Client: My target is a bacterial polymerase beta nucleotidyltransferase domain-containing protein: MVYTIDELREFIEPIARKYRLRAVYLFGSYARNNATDSSDVDILVDREGSVIRSMFDMGGLYADLCDNIGREVDLVTTQTLEQKSTQERMPWFVDNLQKEKVKIYEQR

My starting design is a 76-residue minibinder: SKAEEVKEYLKKAGESEEPGEYFLKAAKAMGLSEEELEKLEERIKKYEEGNPFISAKIAKFLYEKLLEFIEKEEKQ

Folding the sequences together gives this model.
Amino acid sequence: MVYTIDELREFIEPIARKYRLRAVYLFGSYARNNATDSSDVDILVDREGSVIRSMFDMGGLYADLCDNIGREVDLVTTQTLEQKSTQERMPWFVDNLQKEKVKIYEQR
Amino acid sequence: SKAEEVKEYLKKAGESEEPGEYFLKAAKAMGLSEEELEKLEERIKKYEEGNPFISAKIAKFLYEKLLEFIEKEEKQ
């Protein structure tokens, strides 16, 4: 089953509000509009100013996303992308993500 | 309390540049099996190699185990 971006927004928005995320983006095959039945849902979250204070809260966010979307997701934060180690070890991943990401939620 | 100790380890993991020791302390405090600890150690190695997805996967794993742990303690 391949989701539409509108369906993903509907699944993600209540969770983004619960955690007070600043923004949520799709990347990967869904952002490129070439997802297949086997594609993961790739999600980038901006948690600046959110209620997430620990890796426990991150685990809860991840679990809620998987449950509400109904399948496993790949989750990364803008904080992780900004780490020097990530940029040094995976520069093409970081560059491609930044070019292709699609904002689906933004805190008002 | 044991659940609060685990949550404190997970808070320290989020504050640390080397969170692996805190992930392991949390897992050991919950009494995870040797198999579960080995799986966790393998994921920590991937995290140290710079895999950008692995910290959230570790967090979800430990979150779910903590919920199971709390449920078992409430039945005791």
């Amino acid at each position: 089953m391949v989701y539409t971006i509108d369906e993903l927004r509907e699944f993600i928005e209540p969770i983004a509000r619960k955690y007070r995320l600043r923004a949520v983006y799709l990347f990967g095959s869904y952002a490129r509009n070439n997802a297949t039945d086997s594609s993961d849902v790739d999600i980038l979250v901006d948690r600046e100013g959110s209620v997430i204070r620990s890796m426990f809260d991150m685990g809860g966010l991840y679990a809620d996303l998987c449950d509400n979307i109904g399948r496993e997701v790949d989750l990364v934060t803008t904080q992780t992308l900004e780490q020097k180690s990530t940029q040094e070890r995976m520069p093409w991943f970081v560059d491609n993500l930044q070019k292709e990401k699609v904002k689906i939620y933004e805190q008002r | 309390s044991k659940a609060e100790e685990v949550k404190e380890y997970l808070k320290k993991a989020g504050e640390s540049e080397e969170p692996g020791e805190y992930f392991l302390k949390a897992a050991k405090a919950m009494g995870l099996s040797e198999e579960e600890l080995e799986k966790l150690e393998e994921r920590i190695k991937k995290y140290e190699e710079g895999n950008p997805f692995i910290s959230a996967k570790i967090a979800k794993f430990l979150y779910e185990k903590l919920l199971e742990f709390i449920e078992k303690e409430e039945k005791q």

What is the site like?

Consultant: It is largely hydrophobic. The target presents a helix bearing M55, F56, M58, G59, G60 and Y62, a strand running from D74 to V76, and nearby F27, M90 and F93. The binder's fourth helix makes most of the contact, helped by its first. All structures and outcomes here come from computation, not experiment.

Client: What does L to Y at position 66, in the fourth helix, do?

Consultant: It is computed to be unfavorable. L66 rests against target F56, whereas with tyrosine the binder cannot be placed reliably. The larger, more polar ring may fit poorly there.

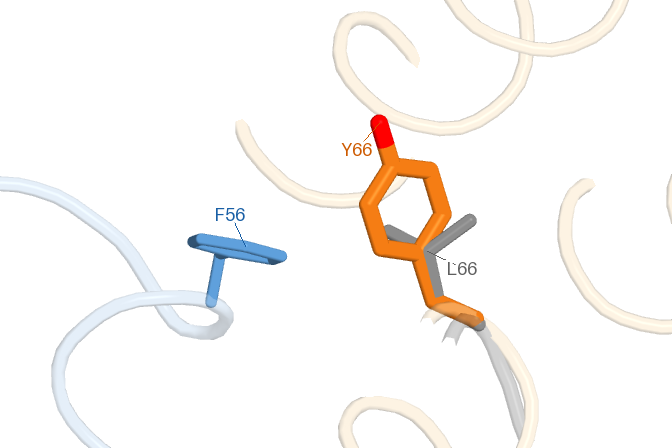
L to Y at position 66 near target F56, with the old side chain gray, the new one orange and target residues blue. Only one of the repeated predictions is pictured each time, with dashes for its possible hydrogen bonds; some don't hold up in repeat predictions, and the text doesn't count them.

Client: And K to M at position 7, in the first helix?

Consultant: This variant is superior by the score and becomes the parent, the design on which further replacements are made. Both residues touch target F56, but methionine is uncharged, which probably suits that aromatic surface better.

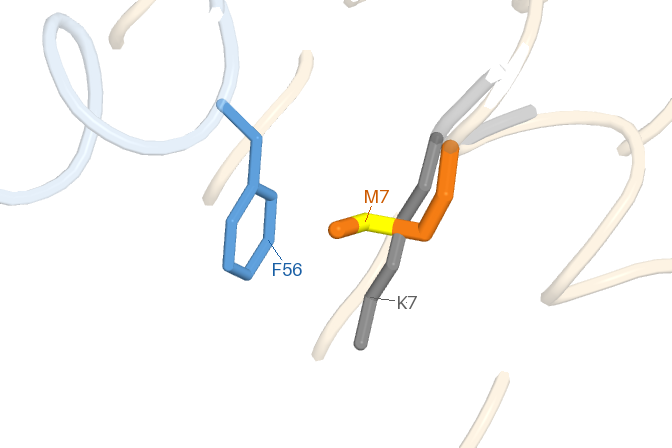
K to M at position 7, beside target F56.

Client: What about P to F at position 52, in the loop before the fourth helix?

Consultant: It is much less likely to bind, by the model. Proline contacts target M90 and F93, and phenylalanine adds V76, T80 and T86. However, binder K57 loses its hydrogen bond to target Y62 and its salt bridge to D74, suggesting that the new ring shifts the neighboring helix.

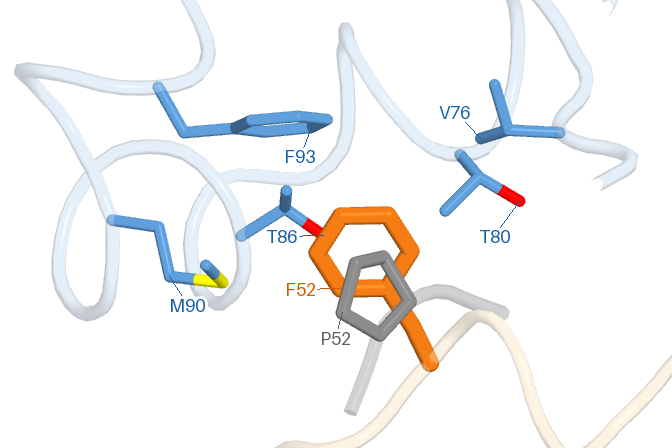
P to F at position 52, with target V76, T80, T86, M90 and F93.

Client: How does M to F at position 7 fare?

Consultant: It is far inferior by the score. Methionine lies against target F56, but phenylalanine yields no dependable complex. Since lysine also fits here, a flexible, unbranched chain may matter.

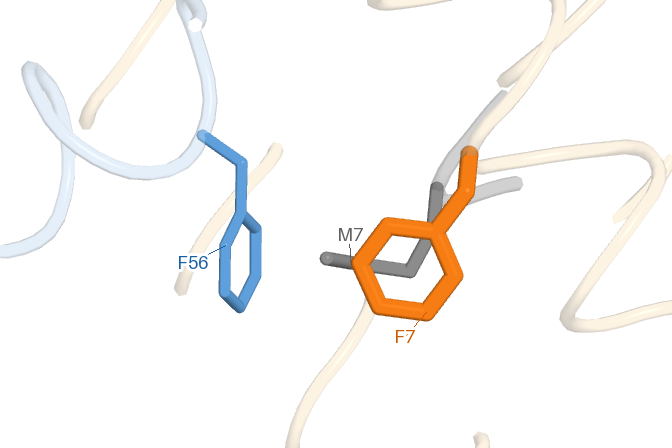
M to F at position 7, beside target F56.

Client: And L to Q at position 66?

Consultant: That is computed to be strongly unfavorable, and the binder's placement becomes uncertain. Glutamine puts a polar amide where leucine meets target F56. Together with the tyrosine result, this points to a need for moderate size and nonpolar character.

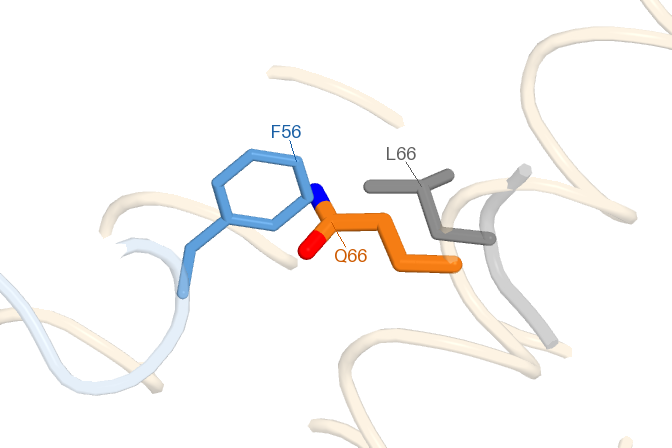
L to Q at position 66, near target F56.

Client: What happens with Y to H at position 63, in the fourth helix?

Consultant: The variant is more likely to bind, by the model, and is the new parent. Tyrosine covers target F56, G59, G60 and A63. Histidine gives up A63 but hydrogen-bonds to the backbone of F56 and G60. Glycines leave the main chain accessible, which plausibly rewards a polar partner.

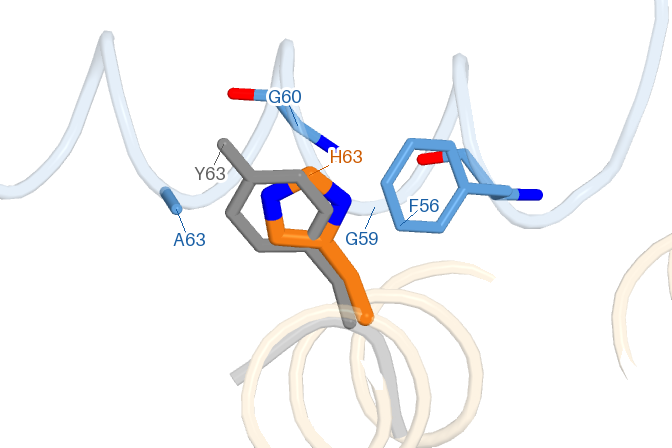
Y to H at position 63, with target F56, G59, G60 and A63.

Client: And E to K at position 42, in the third helix?

Consultant: It is about level by the score and is not kept. Neither residue touches the target consistently. A salt bridge appears between binder K60 and target E72, without evident benefit.

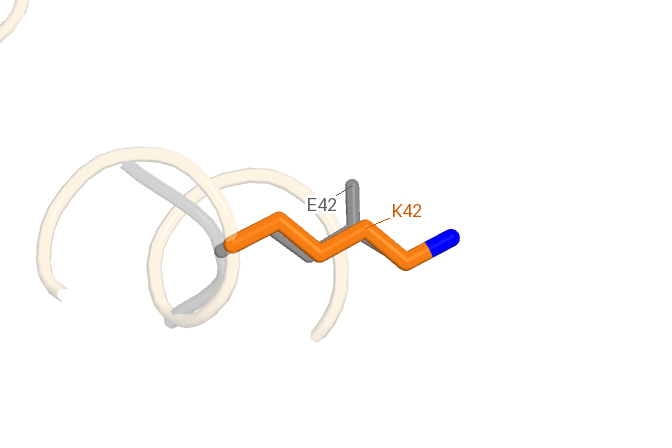
E to K at position 42, with no target residue close enough to draw.

Client: What about A to I at position 59, in the fourth helix?

Consultant: By the model, binding is much less likely. Alanine nestles against target M55 and M58, while isoleucine gives no trustworthy arrangement. There is probably too little room for a branched side chain.

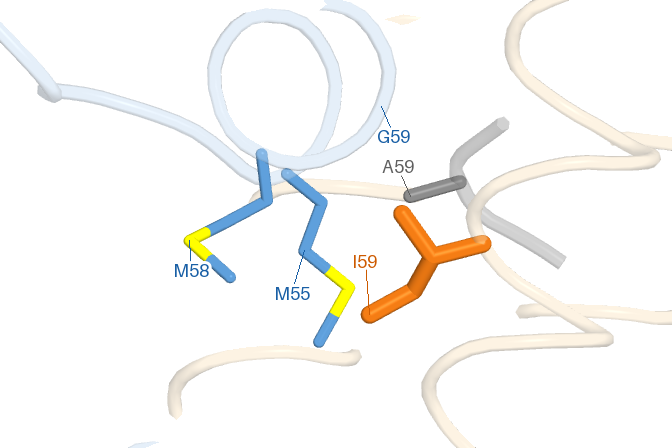
A to I at position 59, with target M55, M58 and G59.

Client: And L to V at position 10, in the first helix?

Consultant: The replacement is computed to be highly unfavorable. L10 touches target F56 and shares a main-chain hydrogen bond with target M55. With valine, no convincing complex emerges. Its shorter reach and weaker helix preference may disturb that geometry.

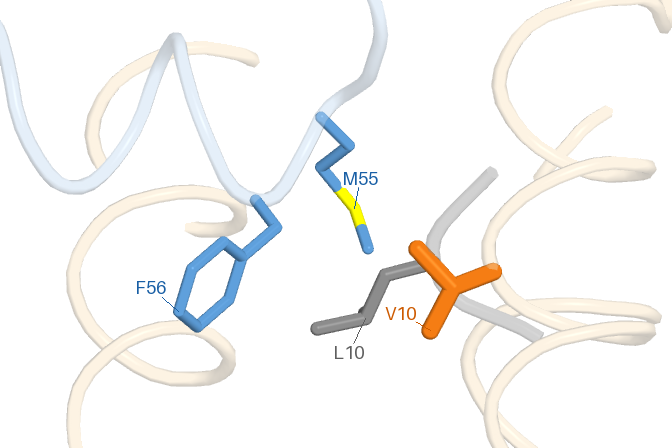
L to V at position 10, with target M55 and F56.

Client: How about L to F at position 67, in the fourth helix?

Consultant: By the score, it is greatly inferior. In the parent, L67 is another neighbor of target F56. Phenylalanine leaves the binding geometry unresolved, perhaps because it crowds that cluster.

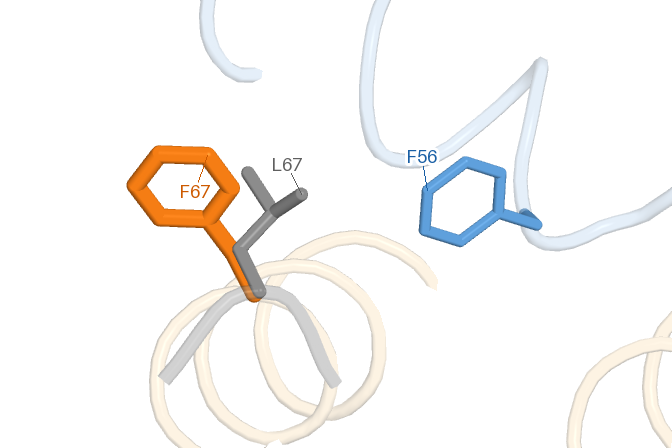
L to F at position 67, near target F56.

Client: And L to M at position 67?

Consultant: It is computed to be unfavorable, though less severely. Methionine still reaches target F56, and binder K60 gains the salt bridge to target E72, so the contacts do not explain the decline.

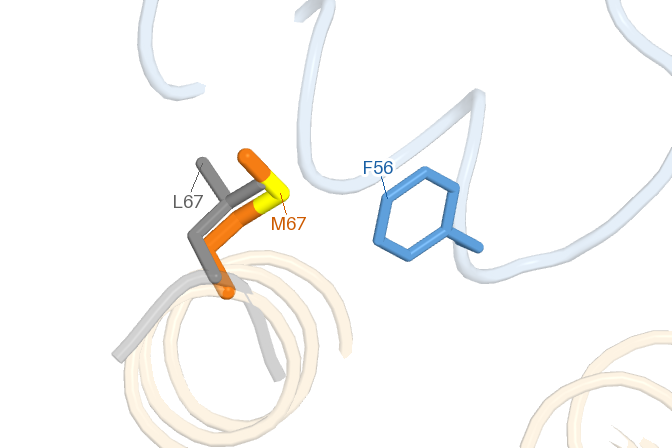
L to M at position 67, near target F56.

Client: What does F to Y at position 53, early in the fourth helix, do?

Consultant: It is computed to be roughly neutral, so F53 stays. Either ring sits against target F27, D74, V76 and F93, and the hydroxyl seems merely tolerated. Binder K60 again pairs with target E72, to no apparent advantage.

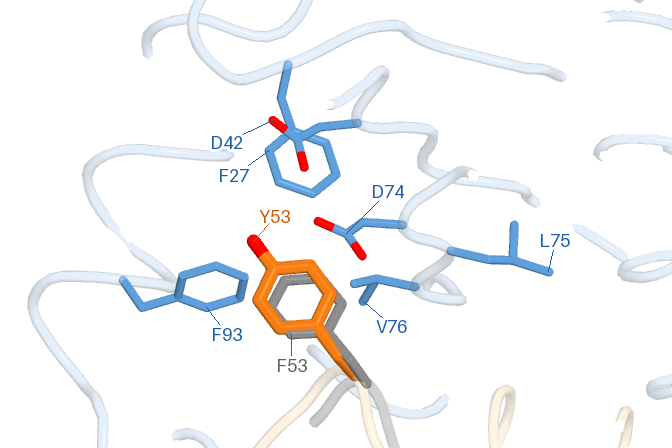
F to Y at position 53, with target residues including F27, D74, V76 and F93.

Client: And A to I at position 56, one turn along?

Consultant: This variant is less likely to bind, by the model. Isoleucine keeps alanine's contacts with target Y62 and L75 and adds M58, while binder F53 picks up target L75. The extra bulk may strain an already close fit.

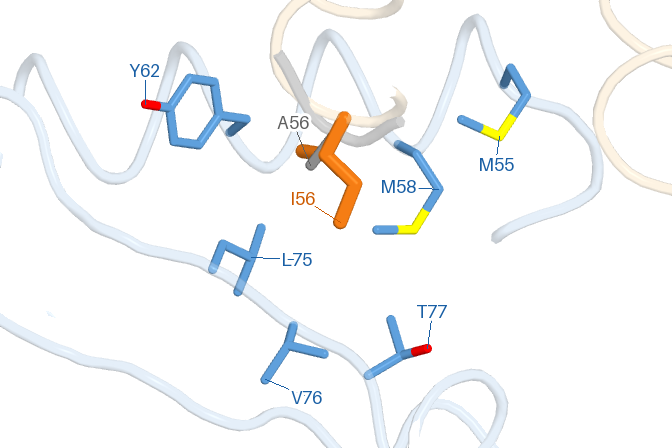
A to I at position 56, with target residues including M58, Y62 and L75.

Client: What about A to E at position 13, in the first helix?

Consultant: It is far inferior by the score. Alanine only grazes target M55, yet with glutamate the binder has no well-defined placement. A longer, charged group is probably hard to accommodate beside this hydrophobic patch.

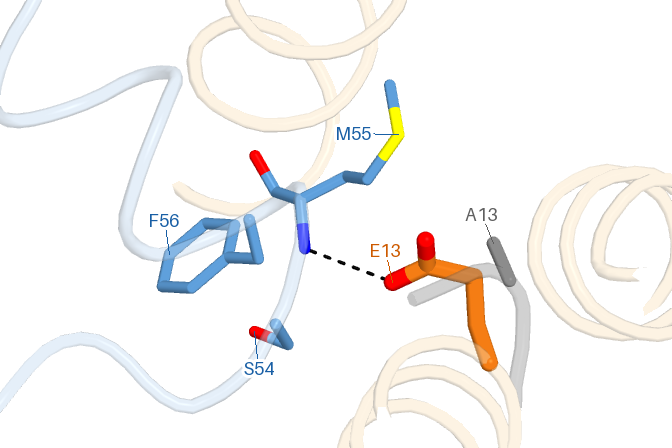
A to E at position 13, with target S54, M55 and F56.

Client: And A to S at position 59?

Consultant: That is computed to be strongly unfavorable. Serine touches target M55 and M58 just as alanine does, so the cost may lie in burying a hydroxyl between methionines. Considering isoleucine too, this position seems to need something both small and nonpolar.

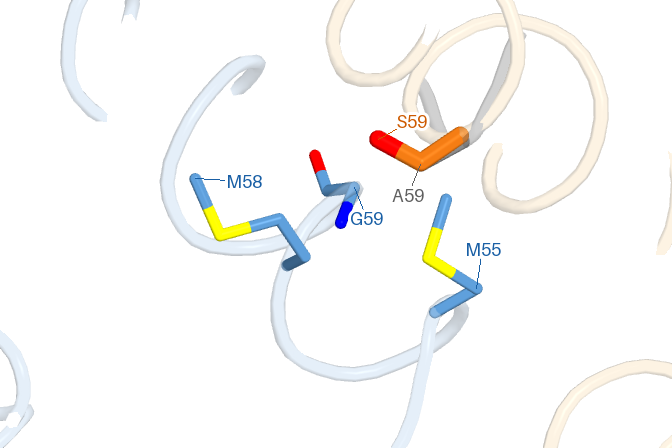
A to S at position 59, with target M55, M58 and G59.

Client: How does H to R at position 63 fare?

Consultant: It is superior by the score and is carried forward. Arginine still lies over target F56, G59 and G60 but lacks histidine's backbone hydrogen bonds, so those appear dispensable. Elsewhere, binder E17 now meets target Q83, and binder F53 meets target L75. The gain may reflect a subtle reseating of the binder.

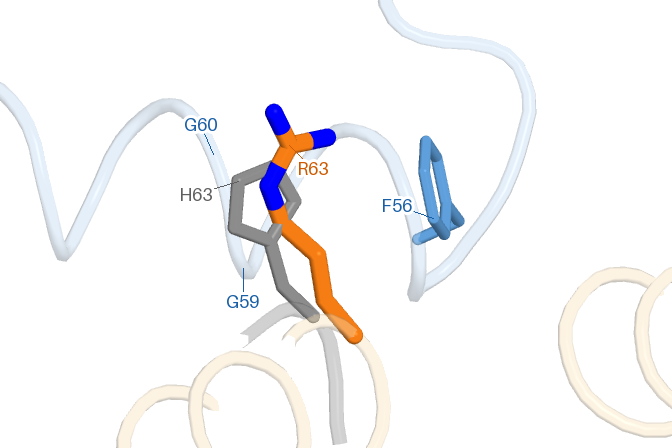
H to R at position 63, with target F56, G59 and G60.

Client: Which design comes out best overall?

Consultant: The one combining K to M at position 7 with Y to R at position 63, reached through histidine. By the model, it is far more likely to bind than the starting design, and its interface is predicted with confidence.

Its sequence is: SKAEEVMEYLKKAGESEEPGEYFLKAAKAMGLSEEELEKLEERIKKYEEGNPFISAKIAKFLREKLLEFIEKEEKQ

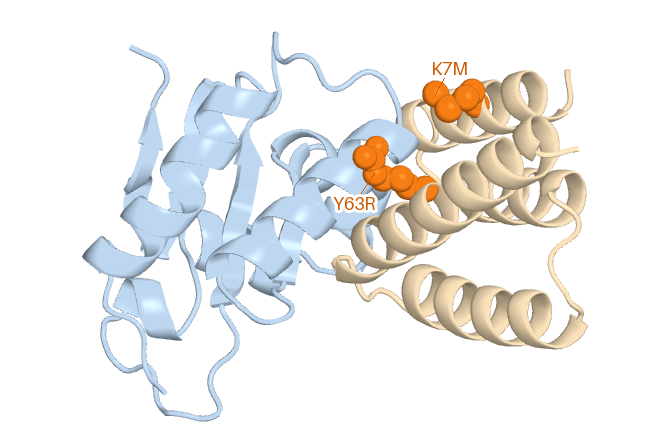
The whole final complex, with the target pale blue, the binder pale orange and side chains that differ from the start as orange spheres.

Client: So what does this target want from a binder?

Consultant: The predictions favor surrounding target F56 with nonpolar, nonaromatic side chains: binder M7, L10, L66 and L67. They favor alanine at binder position 59, against target M55 and M58, and at binder position 56, against target Y62 and L75. Over the target's G59 and G60, position 63 does best with arginine, then histidine, then tyrosine. Near target F93, they favor retaining binder P52, followed by either phenylalanine or tyrosine at 53.

They disfavor aromatic rings at binder positions 7, 52, 66 and 67, extra bulk at 56 and 59, polar groups at 59 and 66, and glutamate at 13. Even conservative replacements, valine at 10 and methionine at 67, carry a predicted cost. Added contacts alone are a poor guide here, as the predictions seem to favor side chains whose size and polarity match the space available.